The target is a DUF2203 domain-containing protein from Acidobacteriota.

Target sequence: MKTFTVSEANAALIEIEPDLVKLQRHHELLTAHRAEAEAASASSKFGGGMAAGTVYVTALCELRDIASAIADRGIEIKDIGRGLIDFPSLRNGRIVYLCWQLGEPLEIEFWHEQDGGFAGRKPL

Starting minibinder sequence: MTLKEIFKALMSSIFENSEEFSEAVKEVLKESFKKGNYSPEYAEAYEALLEAIDDFVENGDLKGLLEALEDFLLAPFRKR

Here is the predicted structure of the unmutated complex.
């Protein structure tokens, strides 16, 4: 398991924050694209359903590609829609998580135990 | 052919084309999936996706197809 110091997590955060914004945006758009694809399918005579379905699948694949790139860095995505992530870290020889979500300053302020989650997070 | 291209082709064939084209795209997907390593959860979602494709072609259940596709593509990131 890759772990991050606070300094390493802050540096990574600056690099990935734009990707988290894209992730959140794609998540918000999926329902609309799905509804368009479903509506177009009801018009069985035309290729219009293909265009709407292609938009939906494209958005979904892009969302998955972005999420995979973040996960490959050793960062755990906890909630796509919120942009909530955890960085594995060591504290007194045990694994904990540095916790951050979209809308917070681009500097880690919180951590939590392995089973604490967002609700259990504590100030650094 | 990337997985994204395979799924785009699948959506194209479902809305525009015959069952023949849908079956050809599913075969490409099966071959791509056989060559990759995947977790039990991903494999389960893949099988459900294949079933949902057949259900859509047979019964027109687009909602079920899109749910199965989303489940398959996002399986590594879903909570248990």
């Amino acid at each position: 398991m890759k772990t991050f110091t606070v300094s390493e997590a802050n540096a990574a955060l600056i690099e990935i924050e734009p990707d988290l914004v894209k992730l959140q945006r794609h998540h918000e758009l999926l329902t609309a694209h799905r509804a368009e694809a479903e509506a177009a399918s009801a018009s069985s005579k035309f290729g219009g359903g293909m265009a709407a379905g292609t938009v939906y699948v494209t958005a979904l694949c892009e969302l998955r590609d972005i999420a995979s790139a973040i996960a490959d860095r050793g960062i755990e995505i906890k909630d796509i829609g919120r942009g909530l992530i955890d960085f594995p870290s060591l504290r007194n020889g045990r694994i904990v998580y540095l916790c951050w979500q979209l809308g917070e300053p681009l500097e880690i302020e919180f951590w939590h135990e392995q089973d604490g989650g967002f609700a259990g997070r504590k100030p650094l | 052919m990337t997985l994204k291209e395979i799924f785009k082709a699948l959506m194209s064939s479902i809305f525009e084309n015959s069952e023949e084209f849908s079956e050809a795209v599913k075969e490409v997907l099966k071959e791509s999936f056989k060559k990759g390593n995947y977790s039990p959860e991903y494999a389960e979602a893949y099988e459900a996706l294949l079933e949902a494709i057949d259900d859509f072609v047979e019964n027109g259940d687009l909602k079920g197809l899109l749910e199965a596709l989303e489940d398959f593509l996002l399986a590594p990131f879903r909570k248990r």

All structures and binding effects here are computed rather than measured, and they could be mistaken.

Can a variant with L3A, K8F and L66F out-bind its parent, the starting design?

Prediction: No, it falls short. The mutations shrink a leucine and replace a lysine with a ring in the binder's first helix, and add another ring in its fourth. Neither design settles into a reliable pose, so contacts cannot explain the decline.

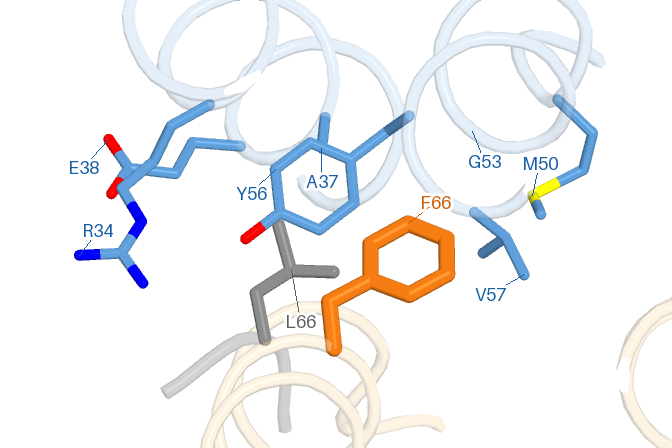
L66F among target R34, A37, E38, M50, G53, Y56 and V57, with the old side chain gray, the new one orange and target residues blue. In every panel, a dashed line is a polar contact in that particular model; the text counts only contacts that most of the models share.

Would E67S, L74N and F77V be worth keeping for binding purposes?

Prediction: No, binding declines with them. The fourth helix gives up a charge and a hydrophobic side chain, and the tail loop loses a ring. There is still no dependable pose to interpret.

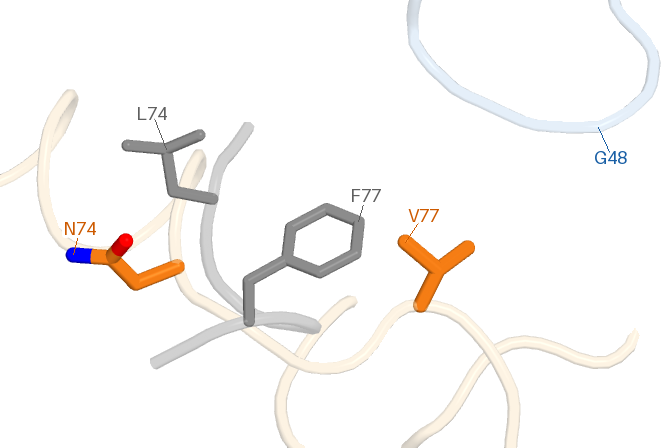
F77V and L74N with target G48, the old binder laid onto the new pose.

Could F15I, L74F and F77R weaken the interaction with the target?

Prediction: Yes, they likely weaken it. The first helix loses a ring, the fourth gains one, and the tail becomes more positive. The binder's placement remains uncertain, and the starting design stays the parent.

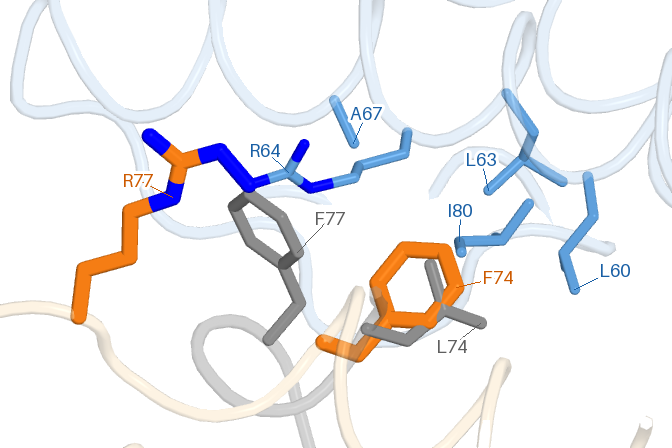
F77R and L74F near target L60, L63, R64, A67 and I80, the old binder laid onto the new pose.

Do K63E, E67D and F77Y undermine the parent's prospects against the target?

Prediction: No, they improve them, and this variant becomes the parent. A well-defined pose appears. In the fourth helix, D67 forms a salt bridge with target R34, while E63 makes a backbone hydrogen bond with that arginine and rests against target E38 despite their like charges. In the tail, Y77 lies on target A67, S68 and I80. Acidity near the arginine and a ring over small side chains both make chemical sense, but their effects cannot be separated.

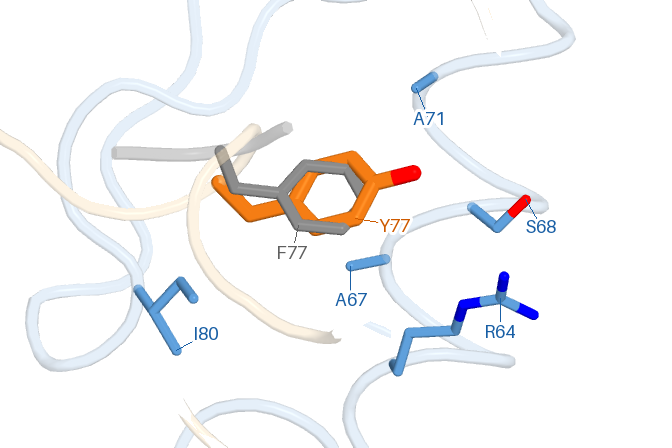
F77Y beside target R64, A67, S68, A71 and I80.

Can the variant carrying L62Y, L69I, L74Y and Y77Q out-bind the parent?

Prediction: No, it roughly ties, and the parent stays. Binder position 62 moves from target G49 to A37, and position 74 keeps target L60 while exchanging L63 for R64. I69 only grazes target V57, and Q77 abandons the tyrosine's patch. Meanwhile binder F15 gains target F46, G49 and M50, so gains and losses may cancel.

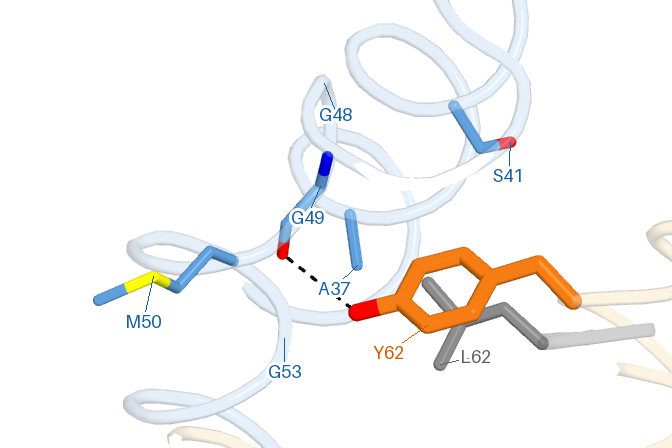
L62Y near target A37, S41, G48, G49, M50 and G53.

If E63L, L69D and L73Q were adopted, would they be worth keeping?

Prediction: No, binding declines sharply, and the pose becomes unreliable. Binder L69 covered target V57 and L60, and L73 covered target L60, C61 and R64. Polar replacements plausibly suit this largely hydrophobic stretch poorly, although removing the glutamate beside target R34 could also contribute.

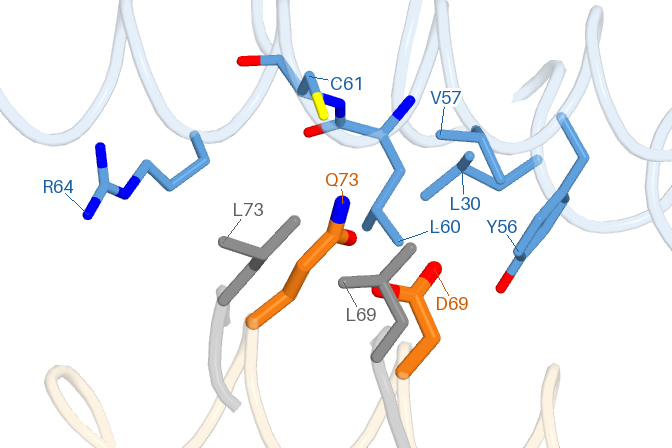
L73Q and L69D near target Y56, V57, L60, C61 and R64, the variant laid onto the parent's pose.

Could F15Y, L66H, L69M and L73M weaken the interaction?

Prediction: Unlikely; they should strengthen it greatly, and all are carried forward. Like the leucine before it, H66 lies against target R34 and Y56, but it adds a hydrogen bond to target E38 and a backbone one with Y56. M69 shifts from target V57 to Y56 while keeping L60, and M73 keeps target L60 and R64. Flexible methionines may fit this helix surface well. Binder position 15 has no persistent contact before or after, and no single mutation can claim the gain.

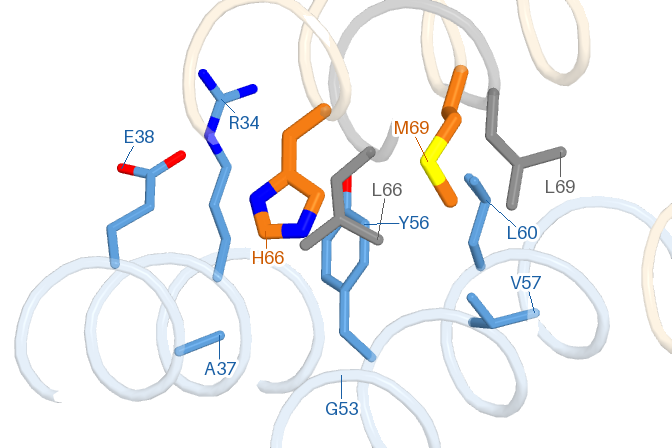
L66H and L69M against target R34, E38, Y56, V57 and L60.

Do K4G, K8I, E16Q and E70D undermine what the parent already does well?

Prediction: Yes, severely, and no reliable pose remains. Binder E70 reached target L30, Y56 and L60, forming a salt bridge with R34 and a hydrogen bond with Y56. Aspartate keeps the charge but may be too short for this. Glycine could also loosen the first helix, where K8 had rested on target V57.

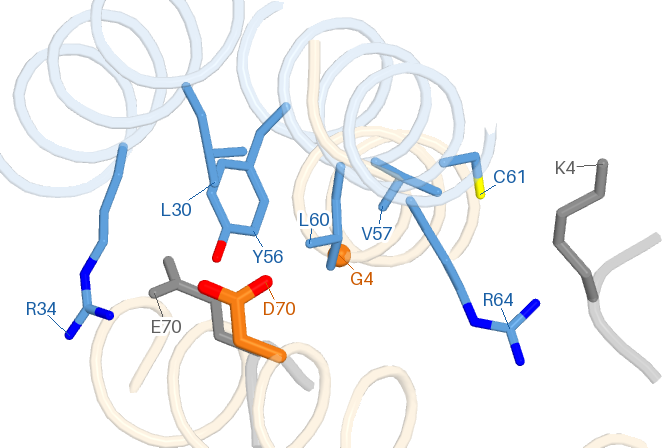
E70D and K4G near target L30, R34, Y56, L60 and C61, the variant laid onto the parent's pose.

Can the Y42R, M69S and L74V variant out-bind the parent?

Prediction: No, it falls far short, with no clear pose. Binder M69 covered target Y56 and L60, and L74 covered target L63 and R64. Smaller side chains probably leave these surfaces poorly filled. Y42, in the binder's third helix, had no lasting target contact, though its loss might affect the fold.

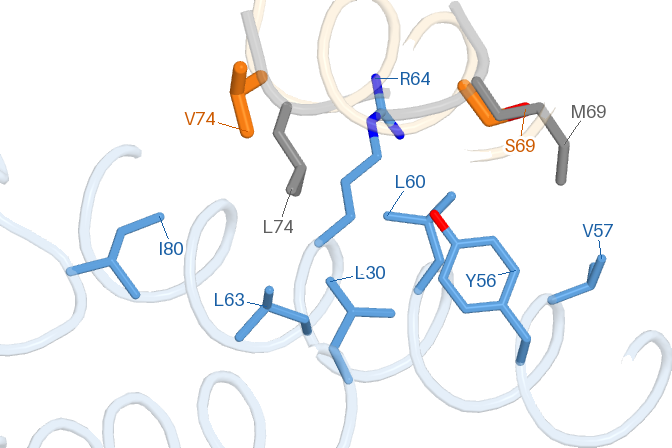
M69S and L74V near target Y56, L60, L63 and R64, the variant laid onto the parent's pose.

Would E63M alone be worth keeping for binding purposes?

Prediction: No, binding declines steeply. Methionine rests on target A37 and E38 and removes the like-charge pairing, but the backbone hydrogen bond with target R34 disappears. So do the hydrogen bonds from binder H66 to target E38 and from binder E70 to target Y56. A nonpolar side chain here seems to unsettle the surrounding polar network.

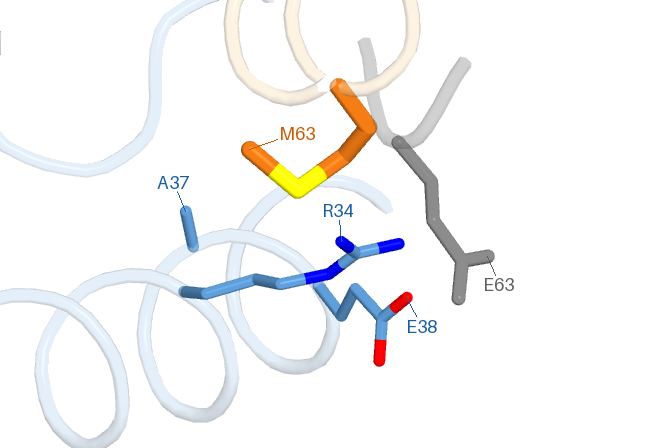
E63M beside target R34, A37 and E38.

Could K4Y, E70T, R78L and R80L weaken the interaction?

Prediction: Yes, they likely weaken it considerably. T70 still hydrogen-bonds to target Y56 and touches L60, but loses the glutamate's contact with L30 and its salt bridge with R34. Binder E63 takes up a bridge to that arginine, Y4 gains packing on target V57 and C61, and L78 reaches target I77 and I80, yet these do not compensate. Shortening position 70 is again a suspect, though it is not isolated.

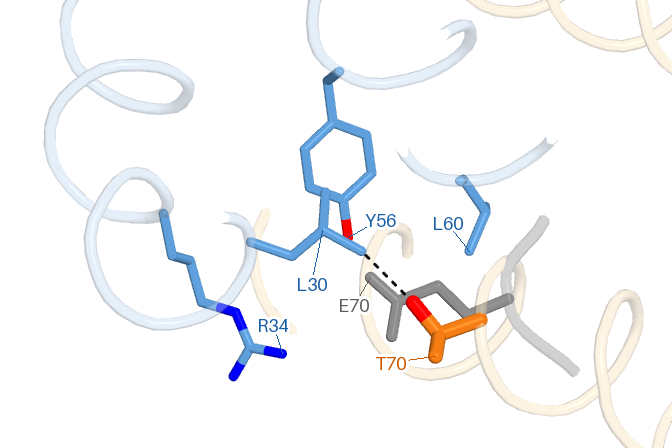
E70T with target L30, R34, Y56 and L60.

Does Y15F undermine what the parent does well?

Prediction: Yes, heavily. Removing just a hydroxyl from the first helix leaves the binder without a trustworthy pose. Y15 has no consistent target contact in this parent, so the contacts do not explain why it matters so much.

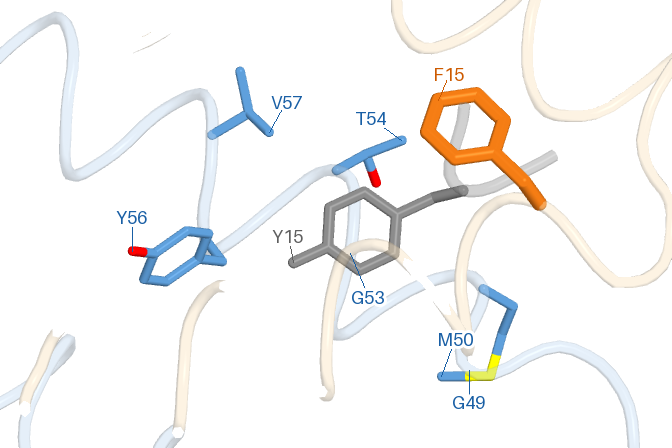
Y15F near target G49, M50, G53, T54, Y56 and V57.

Can the H66F variant out-bind the parent?

Prediction: Yes, it can, and it becomes the parent. Phenylalanine gives up the histidine's hydrogen bonds but keeps target R34, E38 and Y56 and adds A37. Binder Y15 now hydrogen-bonds to the backbone of target A37 and lies against A40 and S41, while M69 leaves target L60. The larger, nonpolar ring appears to fill this pocket better and may help seat the first helix.

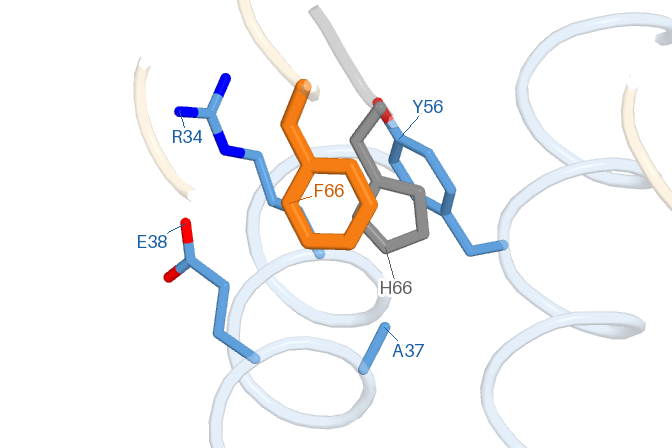
H66F among target R34, A37, E38 and Y56.

If S12Q, L62I and E63K were adopted, would they be worth keeping?

Prediction: Not especially; binding barely changes, and the parent stays. Q12 sits more fully on target M50 than serine did, while I62 leaves target E38 and only brushes S41. K63 retains the backbone hydrogen bond with target R34 and adds a salt bridge to E38. With opposite target charges nearby, position 63 can apparently accommodate either sign.

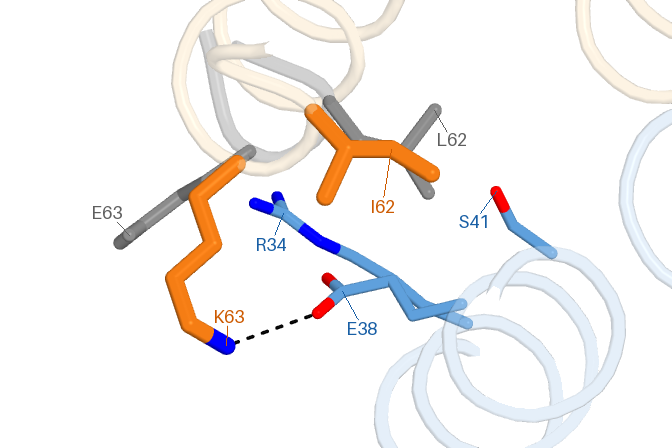
E63K and L62I beside target R34, E38 and S41.

Could F7L, G36T and R78V weaken the interaction?

Prediction: Unlikely; they should strengthen it, and all are carried forward. In the tail, V78 nestles against target I77 and I80, where arginine merely skimmed I77, a sensible match of hydrophobic side chains. L7 keeps target V57 but releases L60, and T36 sits in a binder loop without a regular target contact. Binder M73 also gains a backbone hydrogen bond with target R64. The credit belongs to the set.

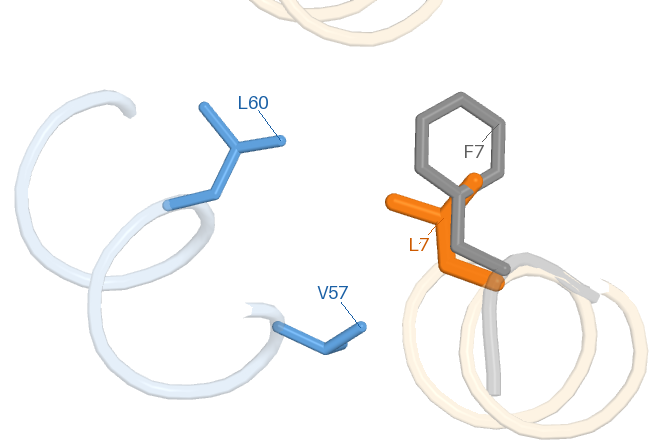
F7L with target V57 and L60.

Do K8R, L74K and K79L undermine what the parent does well?

Prediction: Yes, substantially, and the binder shifts on the target. K74 leaves the leucine's place on target L63 and R64 and just reaches H27; a positive charge probably fits badly beside a leucine and an arginine. L79 loses the lysine's contact with target E76 and its backbone pairing with I77, at the target's strand. R8 also draws back from target V57, so several causes are possible.

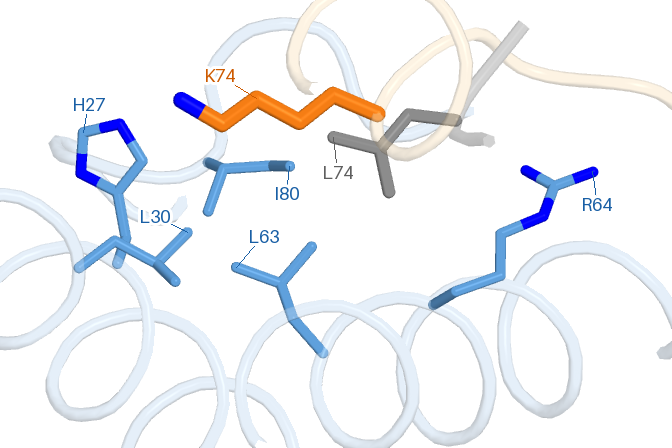
L74K near target H27, L30, L63, R64 and I80.

Can the F66H variant out-bind the parent?

Prediction: No, it falls far short. Replacing the ring that lay among target R34, A37, E38 and Y56 leaves the pose uncertain. This agrees with the earlier preference for phenylalanine, but histidine supported a pose in an earlier parent, so the cost evidently depends on the rest of the binder.

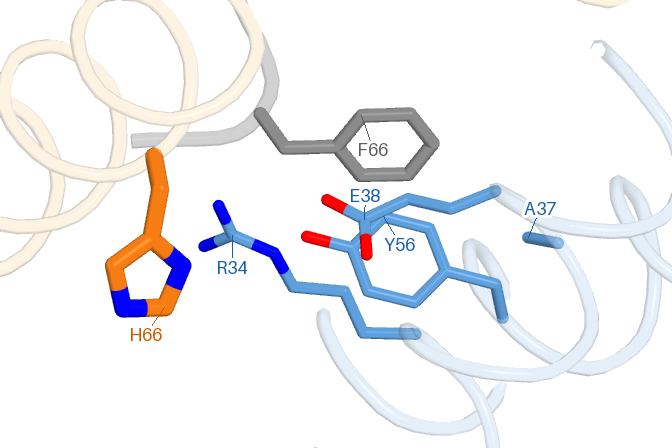
F66H among target R34, A37, E38 and Y56, the variant laid onto the parent's pose.

Would M73G, L74F and K79N be worth keeping?

Prediction: No, binding declines greatly, and the pose is no longer dependable. Glycine removes the side chain covering target L60, C61 and R64 and may destabilize the fourth helix. F74 adds bulk where leucine met target L63 and R64, and N79 shortens the residue beside target E76. Any of these could contribute.

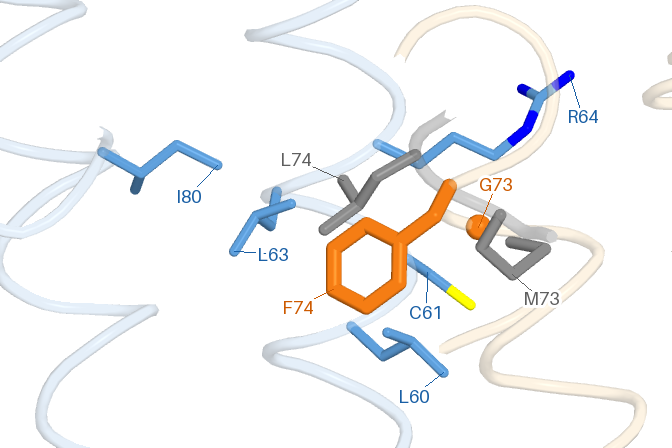
L74F and M73G near target L60, C61, L63, R64 and I80.

Could I14V, E63K and Y77F weaken the interaction?

Prediction: Unlikely; it should stay similar, and the parent is retained. V14 brushes target S41 as isoleucine did. K63 keeps the backbone hydrogen bond with target R34, although it now brings a like charge close. F77 covers target R64, A67, S68 and A71 just as tyrosine did, suggesting that the hydroxyl adds little here.

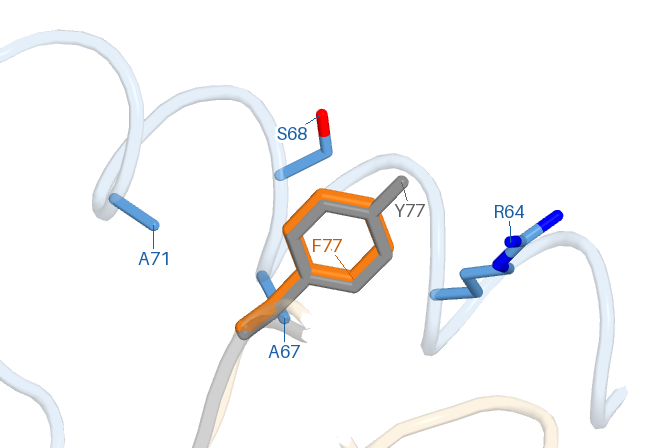
Y77F against target R64, A67, S68 and A71.

The best design is the variant that introduced F7L, G36T and R78V, and it is predicted to bind far better than the start. It also carries F15Y, K63E, L66F, E67D, L69M, L73M and F77Y.

Final sequence: MTLKEILKALMSSIYENSEEFSEAVKEVLKESFKKTNYSPEYAEAYEALLEAIDDFVENGDLEGLFDAMEDFMLAPYVKR

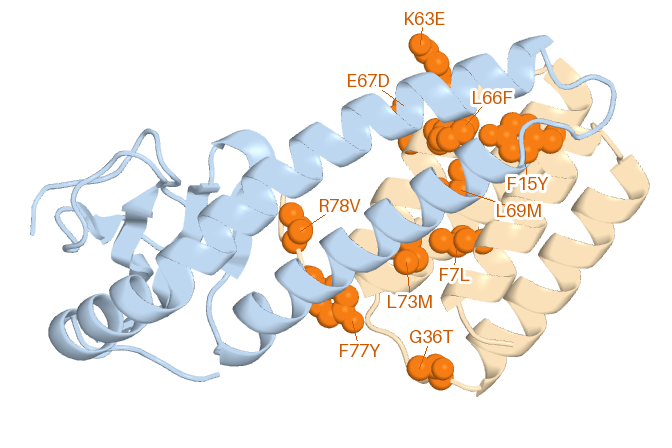
The whole final complex, with the target pale blue, the binder pale orange and side chains that differ from the start as orange spheres.

The predictions favor a binder that lays two helices along the target's helical face and extends its tail to the strand. Single mutations give the firmest guidance. Binder position 66 prefers phenylalanine to histidine among target R34, A37, E38 and Y56. Position 15 prefers tyrosine to phenylalanine, and in the final model its hydrogen bond reaches the backbone of target A37. Position 63 takes glutamate, or lysine in combination with other changes, but fares poorly with methionine.

Combined mutations and modelled contacts suggest the rest. Target R34 is served by binder D67 and the long, acidic E70, which also reaches target Y56. Binder L7, K8 and M11 cover target V57, while M73 and L74 supply hydrophobic bulk along target L60 to R64. In the tail, an aromatic ring at 77 suits target A67, S68 and A71, V78 meets target I77 and I80, and K79 pairs with the strand. The predictions discourage shortening E70, placing small or polar residues at 69, 73 or 74, and judging a mutation only by the contacts it adds.